Minibinder edits against a Vibrio peptidase C39 domain

The target was a peptidase C39 domain-containing protein from Vibrio, and the sequence used may represent a single domain of it. The modelled site consisted mostly of loops, with some strand residues and a short stretch of helix.

Target sequence: MNRVVQRKYAQGDCGVACIAMVTGFTYERVEEAFYQHNLVVDGQYYTFHKDLIKVLDTLGFAAERKRFCSWSNVRTPSIVKVNVRPGNYWHWVVKASDRVIFDPNPSAPSVINHYRGRKGAGQYLLISPKP

Starting minibinder, 81 residues: MPPRLSRNQLRKRLLILAFRAVVAAQSPGGRPADPADVAEYQRLVDEFFRRFGVDATEEVQEFVRKHGPDAARVLRELLEQ

A model of the two together, with the target as the first chain:
């Protein structure tokens, strides 16, 4: 799995980058799927769980909602909601393997080998190819 | 011992916290959300999920996106209910 970086940070495209990482599709192919589902509205990317699941399904991937309890218990590969805050903000990151996080934020390190500074919340998505 | 909030009361509290953050961000110079509000929001999202099996952030954030331009008015109305 190779890290994919956000290209449209102000438009909230972290989910596009995360899906590219877990599927191996290009950023452009994943972005096309967002447009096909009308998930780019007024220059903003819609990346709710239901939106990510819909895009993943189109790309041939299943996404299973799992409760976030602790980082060590997060199954991989996964797209994890982190740093939920009031005012219409959260962030998506990928847990690629045990203690390996890819954060698509261009300002983040290319590989993160710890869980500090990224507080998981709610549900994460466990990703697998569709049969 | 305070009574547990109902599902609707939890949603309302989450909306209040979300709109306080939006109002703060819209202030001249832009202000970050109050750390106490962030902590409470995270606790209430987790409580909502534990009790009702639903991630409340989807509904709250869709409402904020739609009504964010009127955040000060919406916040006032929520507090008056």
């Amino acid at each position: 799995m190779n890290r994919v970086v956000q290209r449209k940070y102000a438009q909230g495209d972290c989910g596009v980058a995360c899906i590219a990482m877990v599927t191996g599709f290009t950023y452009e192919r994943v972005e096309e799927a967002f447009y096909q589902h009308n998930l780019v509205v007024d220059g903003q990317y819609y990346t709710f769980h239901k939106d990510l699941i819909k895009v993943l399904d189109t790309l041939g991937f299943a996404a299973e909602r799992k409760r976030f309890c602790s980082w060590s218990n997060v199954r991989t590969p996964s797209i994890v909601k982190v740093n939920v805050r009031p005012g219409n903000y959260w962030h998506w990151v990928v847990k690629a393997s045990d203690r390996v996080i890819f954060d698509p934020n261009p300002s983040a390190p290319s590989v993160i080998n710890h869980y500090r500074g990224r507080k998981g919340a709610g549900q994460y998505l466990l990703i697998s190819p569709k049969p | 011992m305070p009574p547990r909030l109902s599902r609707n009361q939890l949603r309302k509290r989450l909306l209040i916290l979300a709109f306080r953050a939006v109002v703060a961000a819209q202030s001249p110079g832009g202000r970050p959300a109050d750390p106490a509000d962030v902590a409470e929001y995270q606790r209430l999202v987790d409580e909502f999920f534990r009790r009702f099996g639903v991630d409340a952030t989807e509904e709250v954030q869709e409402f904020v996106r739609k009504h964010g331009p009127d955040a000060a008015r919406v916040l006032r109305e929520l507090l008056e209910q």

All structures and binding outcomes here were computed predictions, and none was measured experimentally. Each step edited the baseline, meaning the best design so far, and was compared with it.

Step 1. Alanine 18, in the binder's first helix, was changed to serine. The starting design had no reliable placement on the target, so the alanine had no assignable contacts. The edit was predicted to boost binding and was kept. Ser18 hydrogen-bonded to the backbone of target Gly87, suggesting that its small hydroxyl supplied an anchor that a methyl group could not.

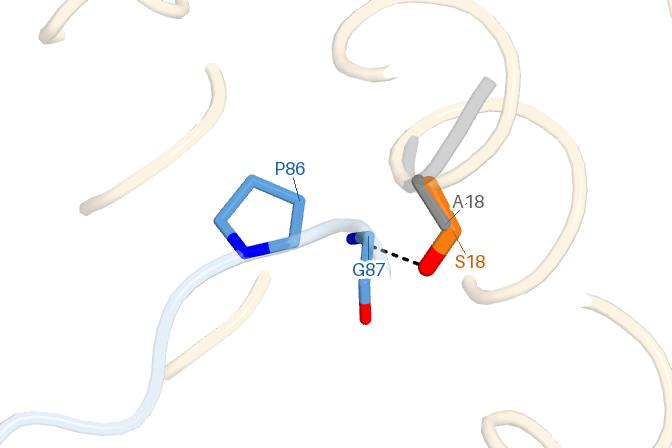
Alanine 18 to serine beside target Pro86 and Gly87, with the old side chain gray, the new one orange and target residues blue. These views use one predicted model apiece and draw its polar contacts as dashes; the discussion ignores those that don't recur across predictions.

Step 2. Two binder edits came together: serine 18 to glutamate and, in the second helix, glutamine 42 to aspartate. The old residues hydrogen-bonded to the target backbone at Gly87 and Val84, respectively. The pair came out behind in the prediction and was dropped. Glu18 touched target Pro86 and bonded to the backbone of Gly87 and Asn88, while Asp42 traded its backbone bond for a salt bridge with target Lys119. The new contacts may not have repaid the cost of drawing charges out of water.

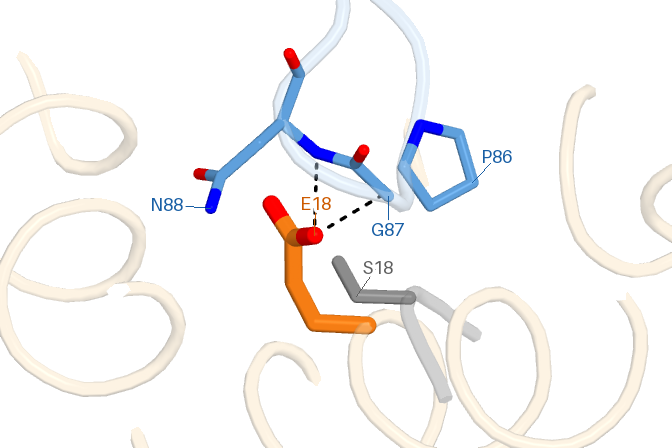
Serine 18 to glutamate, with target Pro86, Gly87 and Asn88.

Step 3. In a binder loop, the edit was aspartate 55 to leucine. The aspartate had rested against target Gly122. This was a predicted loss, and the baseline stood. Leu55 lay against target Gln123, and target Lys81 switched its hydrogen bond from binder Thr57 to Gln61. Removing a negative charge near that lysine probably unsettled the polar contacts around it.

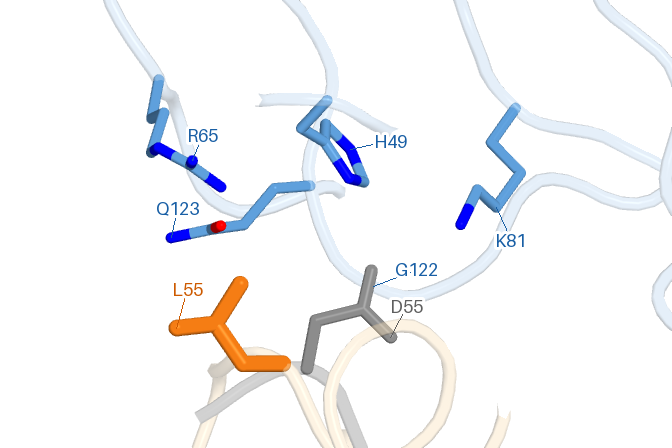
Aspartate 55 to leucine, with target His49, Lys81, Gly122 and Gln123.

Step 4. The binder's third helix received glutamine 61 to glutamate, at a position touching target Phe48 and Trp90. A predicted gain followed, and Glu61 joined the baseline. It kept both aromatic contacts, reached target Gly87 and Asn88, and formed backbone hydrogen bonds with the latter. Binder Glu58 and Arg65 also gained bonds to the target backbone at Lys50 and Tyr46, so the whole helix appeared better seated.

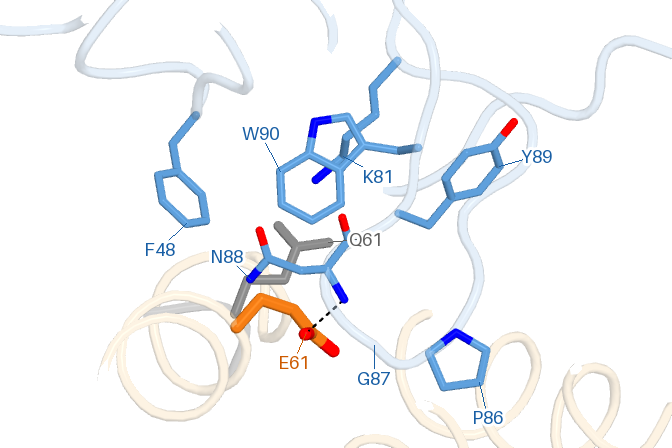
Glutamine 61 to glutamate, with target Phe48, Lys81, Gly87, Asn88 and Trp90.

Step 5. The binder edits were tyrosine 41 to phenylalanine and glutamate 62 to aspartate. Tyr41, in the second helix, lay against target Val84, Arg85 and Pro86, while Glu62 touched target Phe48 and formed a salt bridge with Lys50. Together the edits were expected to hurt, and neither was kept. Phe41 preserved the ring's contacts, but Asp62 only grazed target Lys50. The shorter acid's reach was a plausible cause, although the missing tyrosine hydroxyl could also have mattered.

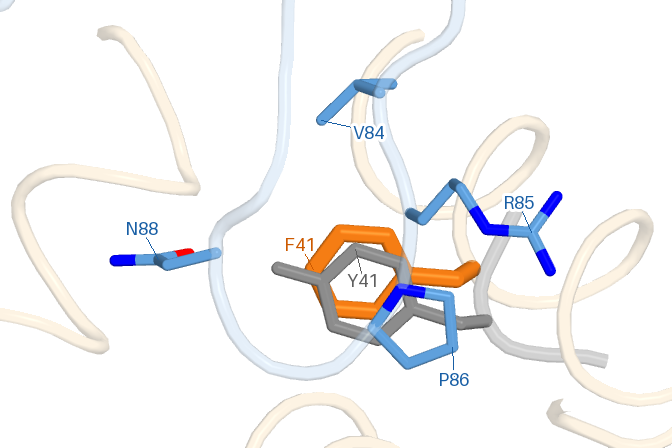
Tyrosine 41 to phenylalanine, with target Val84, Arg85, Pro86 and Asn88.

Step 6. This step changed binder phenylalanine 49 to methionine and arginine 65 to glutamate. Phe49, in the second helix, contacted target Arg67, Gly122 and Gln123. Arg65, in the third, touched target Tyr46 and Asn88 and bonded to the Tyr46 backbone. The combination was predicted to diminish binding sharply and was discarded. No dependable binding arrangement remained. Placing another acid near binder Glu61 and Glu62 may have been disruptive, but neither edit was tested alone.

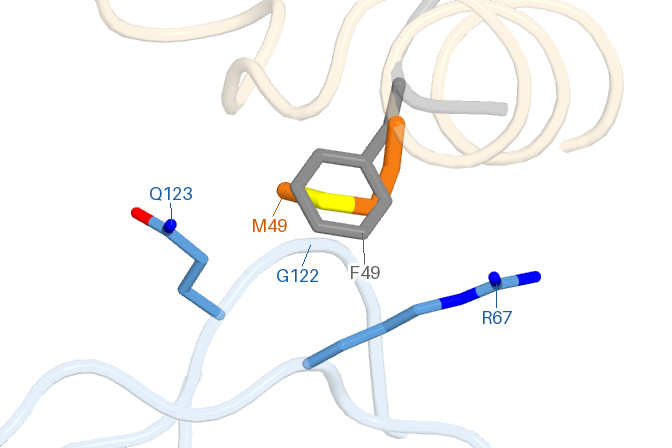
Phenylalanine 49 to methionine, with target Arg67, Gly122 and Gln123.

Step 7. Glutamate 61 to glutamine was paired with arginine 65 to lysine in the binder. Glu61 had contacted target Phe48, Gly87, Asn88 and Trp90, and Arg65 had held target Tyr46 and Asn88. The prediction put this variant behind the baseline, which stayed. Gln61 bonded to target Lys81 but lost Gly87 and Asn88, and Lys65 made only glancing contacts. Both replacements were conservative, yet they apparently gave up useful backbone hydrogen bonds.

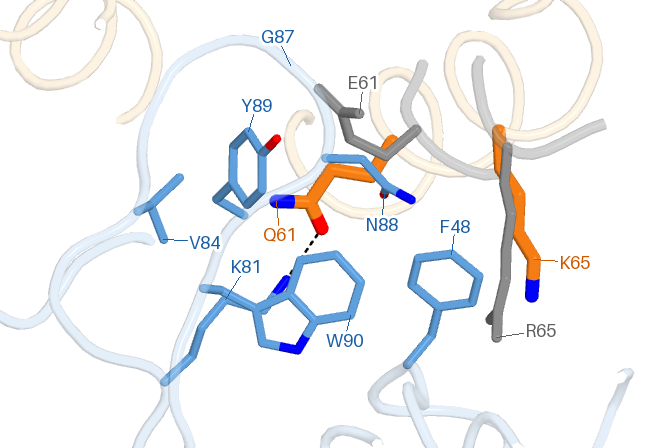
Glutamate 61 to glutamine and arginine 65 to lysine, with target Phe48, Lys81, Asn88 and Trp90.

Step 8. The sole edit was binder arginine 65 to threonine, replacing the side chain that reached target Tyr46 and Asn88. It was expected to hurt and was not retained. Thr65 hydrogen-bonded to target Asn88 but no longer met Tyr46. Threonine was probably too short to span both, and its branched side chain is also generally less suited to helices.

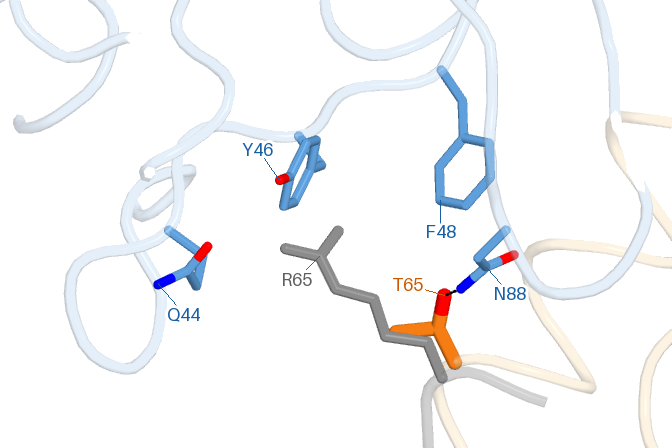
Arginine 65 to threonine, with target Gln44, Tyr46, Phe48 and Asn88.

Step 9. Phenylalanine 63 to aspartate altered a position in the binder's third helix with no consistent target contact. Predicted binding was essentially unchanged, and the baseline kept Phe63. Asp63 likewise made no lasting contact, which probably explained why such a large chemical change mattered so little.

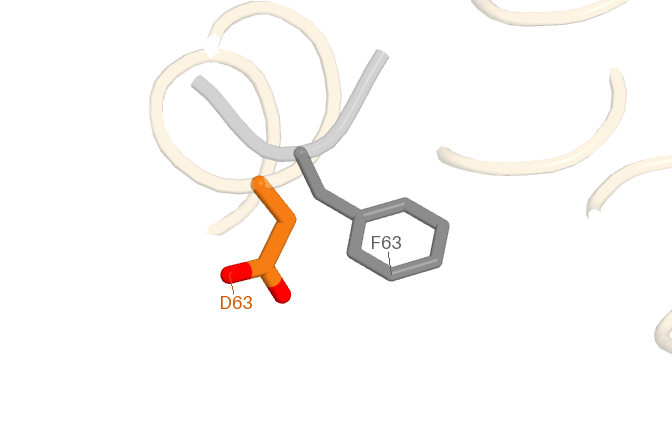
Phenylalanine 63 to aspartate, with no target residue near enough to draw.

Step 10. The binder took four edits: valine 22 to tyrosine, tyrosine 41 to valine, glutamine 42 to tryptophan and glutamate 62 to aspartate. On the target, first-helix Val22 had brushed Gly87, Tyr41 had covered Val84 through Pro86, Gln42 had bonded to the Val84 backbone, and Glu62 had met Phe48 and Lys50. The result was a large predicted loss, and all four were dropped. The binder could no longer be placed reliably. Rearranging bulk around the target's Pro86 loop may have spoiled the fit, though no single edit could be blamed.

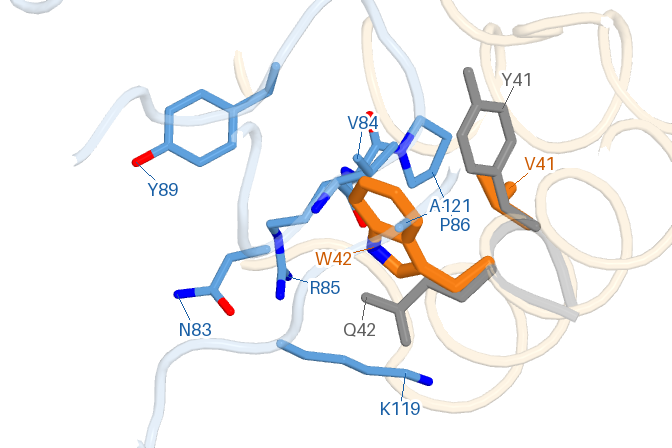
Glutamine 42 to tryptophan and tyrosine 41 to valine, overlaid on the earlier pose near target Val84, Arg85, Pro86 and Lys119.

Step 11. The binder edits were tyrosine 41 to methionine, glutamate 58 to valine, glutamate 61 to tyrosine and arginine 65 to threonine. Glu58, in the third helix, had touched target Phe48, hydrogen-bonded to His49 and Lys50, and formed a salt bridge with the target's own Arg65. The other three had covered target Val84 through Asn88, Tyr46, Phe48 and Trp90. This variant came out far behind in the prediction and was set aside. Its position on the target was uncertain, plausibly because so much hydrogen bonding and packing was removed at once.

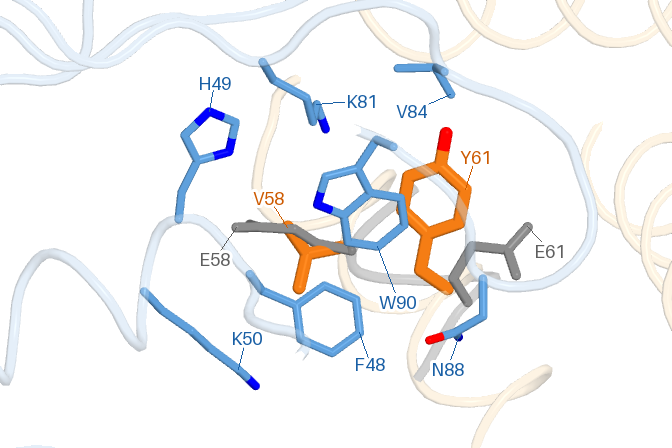
Glutamate 61 to tyrosine and glutamate 58 to valine, overlaid on the earlier pose near target Phe48, His49, Lys50, Asn88 and Trp90.

Step 12. Binder tyrosine 41 to leucine was tried alone, replacing the ring beside target Val84, Arg85 and Pro86. The edit was predicted to diminish binding greatly, so Tyr41 stayed. The complex had no trustworthy arrangement. Hydrophobic character alone seemed insufficient here, perhaps because a branched side chain could not reproduce a flat ring's fit against the proline loop.

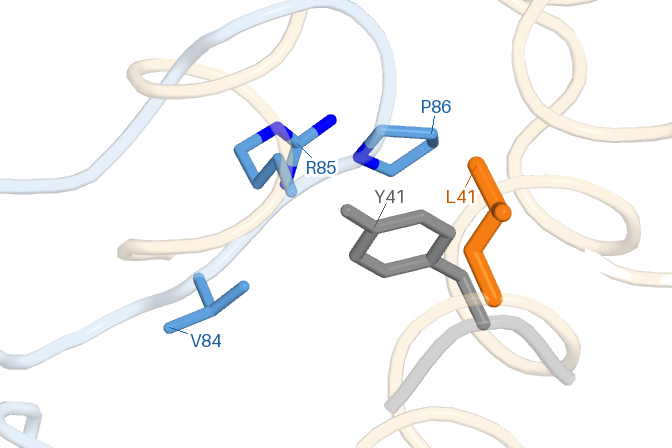
Tyrosine 41 to leucine, overlaid on the earlier pose beside target Val84, Arg85 and Pro86.

Step 13. This step combined binder valine 38 to aspartate, glutamine 42 to methionine, glutamate 58 to serine and arginine 65 to phenylalanine. Val38, in the second helix, had rested on target Arg85 and Pro86. The others had bonded to the target backbone at Val84, at His49 and Lys50, and at Tyr46, respectively. The set was expected to hurt badly and was rejected. No convincing placement emerged. Lost polar anchors offered a likely explanation, but the individual effects could not be separated.

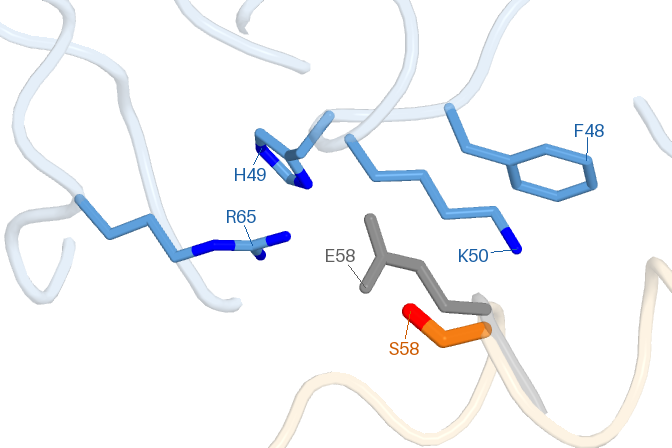
Glutamate 58 to serine, overlaid on the earlier pose near target Phe48, His49, Lys50 and Arg65.

Step 14. Binder phenylalanine 49 to glutamine accompanied arginine 65 to histidine. The phenylalanine had lain against target Arg67, Gly122 and Gln123, and the arginine against target Tyr46 and Asn88. The pair came out ahead in the prediction and entered the baseline. Gln49 retained target Arg67 and Gly122, while His65 hydrogen-bonded to both Tyr46 and Asn88. Binder Arg50, Gly53 and Asp55 gained contacts with target Arg67, Gln123 and His49, respectively. Either histidine's polar ring or a closer fit around the binder loop could have contributed.

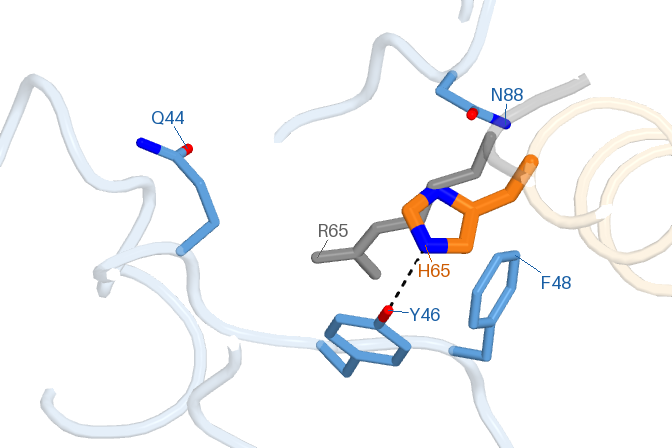
Arginine 65 to histidine, with target Gln44, Tyr46, Phe48 and Asn88.

Step 15. The binder edits were glutamine 49 to methionine, arginine 50 to glutamate, histidine 65 to arginine and leucine 79 to glutamate. Gln49 had touched target Arg67 and Gly122, Arg50 had leaned on that same arginine, and His65 had bonded to target Tyr46 and Asn88. Leu79, in the fourth helix, had no persistent target contact. The combination was predicted to boost binding, and all four were carried forward. Met49 added target Gln123, Glu50 only skimmed Arg67, the restored Arg65 contacted Tyr46 and Asn88, and Glu79 stayed off the interface. Fuller packing and relief of repulsion between arginines were possible reasons, neither of them isolated.

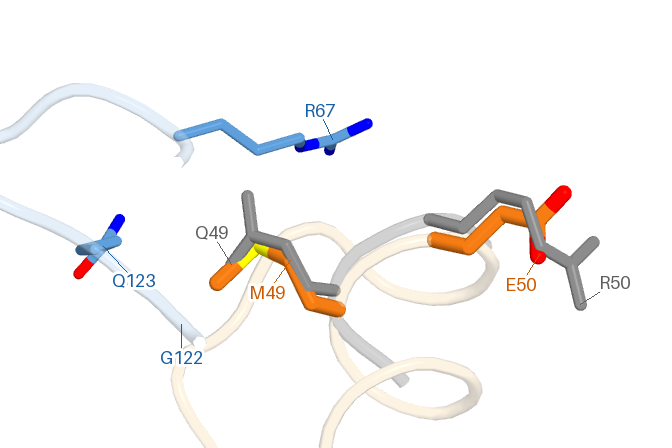
Glutamine 49 to methionine and arginine 50 to glutamate, with target Arg67, Gly122 and Gln123.

Step 16. Binder tyrosine 41 to aspartate replaced the ring lying on target Val84, Arg85 and Pro86. The predicted loss was large, and the baseline was retained. The binder had no well-defined placement. Despite the nearby target arginine, a small acid apparently could not substitute for the ring's broad surface.

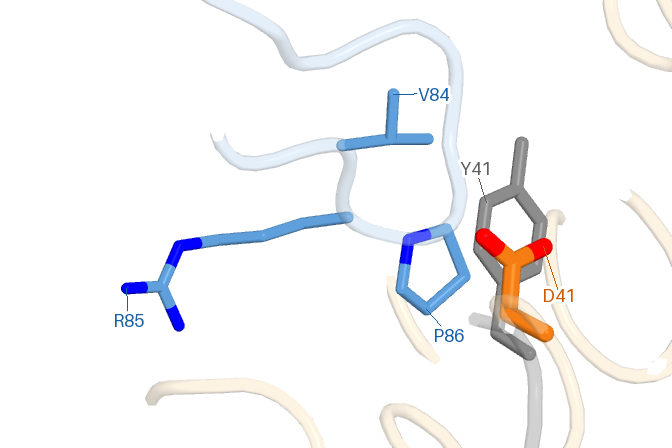
Tyrosine 41 to aspartate, overlaid on the earlier pose beside target Val84, Arg85 and Pro86.

The best design was the baseline from step 15. It came out far ahead of the start in the prediction, had a confidently modelled interface, and differed from the start in carrying Ser18, Met49, Glu50, Glu61 and Glu79.

Final sequence: MPPRLSRNQLRKRLLILSFRAVVAAQSPGGRPADPADVAEYQRLVDEFMERFGVDATEEVEEFVRKHGPDAARVLRELEEQ

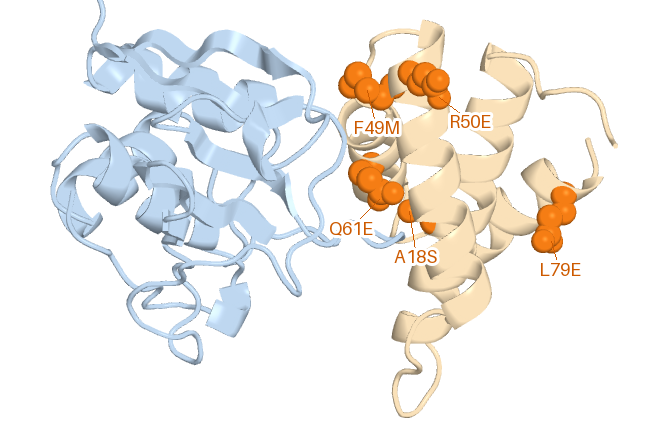
The final complex, with the target pale blue, the binder pale orange and side chains that differ from the start as orange spheres.

The predictions favored a binder that held the target's loop from Val84 to Asn88 through both packing and backbone hydrogen bonds. On the binder, that meant an aromatic ring at position 41, supported by the small nonpolar Ala21 and Val38, with neutral hydrogen-bonding side chains at Ser18 and Gln42.

Along the binder's third helix and the preceding loop, the predictions favored acids. Asp55, alongside Thr57, engaged target Lys81; Glu58 met target His49, Lys50 and Arg65; Glu61 bonded to target Asn88 beside Phe48 and Trp90; and Glu62 paired with target Lys50. Binder position 65 suited arginine or histidine, polar side chains that spanned target Tyr46 and Asn88. Position 49 accepted several residues, with methionine next to Glu50 in the best combination facing target Arg67.

The single edits to avoid, on these predictions, were leucine or aspartate at binder position 41, leucine at 55 and threonine at 65, and glutamine at 61 was inferior to glutamate. Acids at 18, 42 or 65 and a shorter acid at 62 also appeared in predicted losses, though only alongside other edits.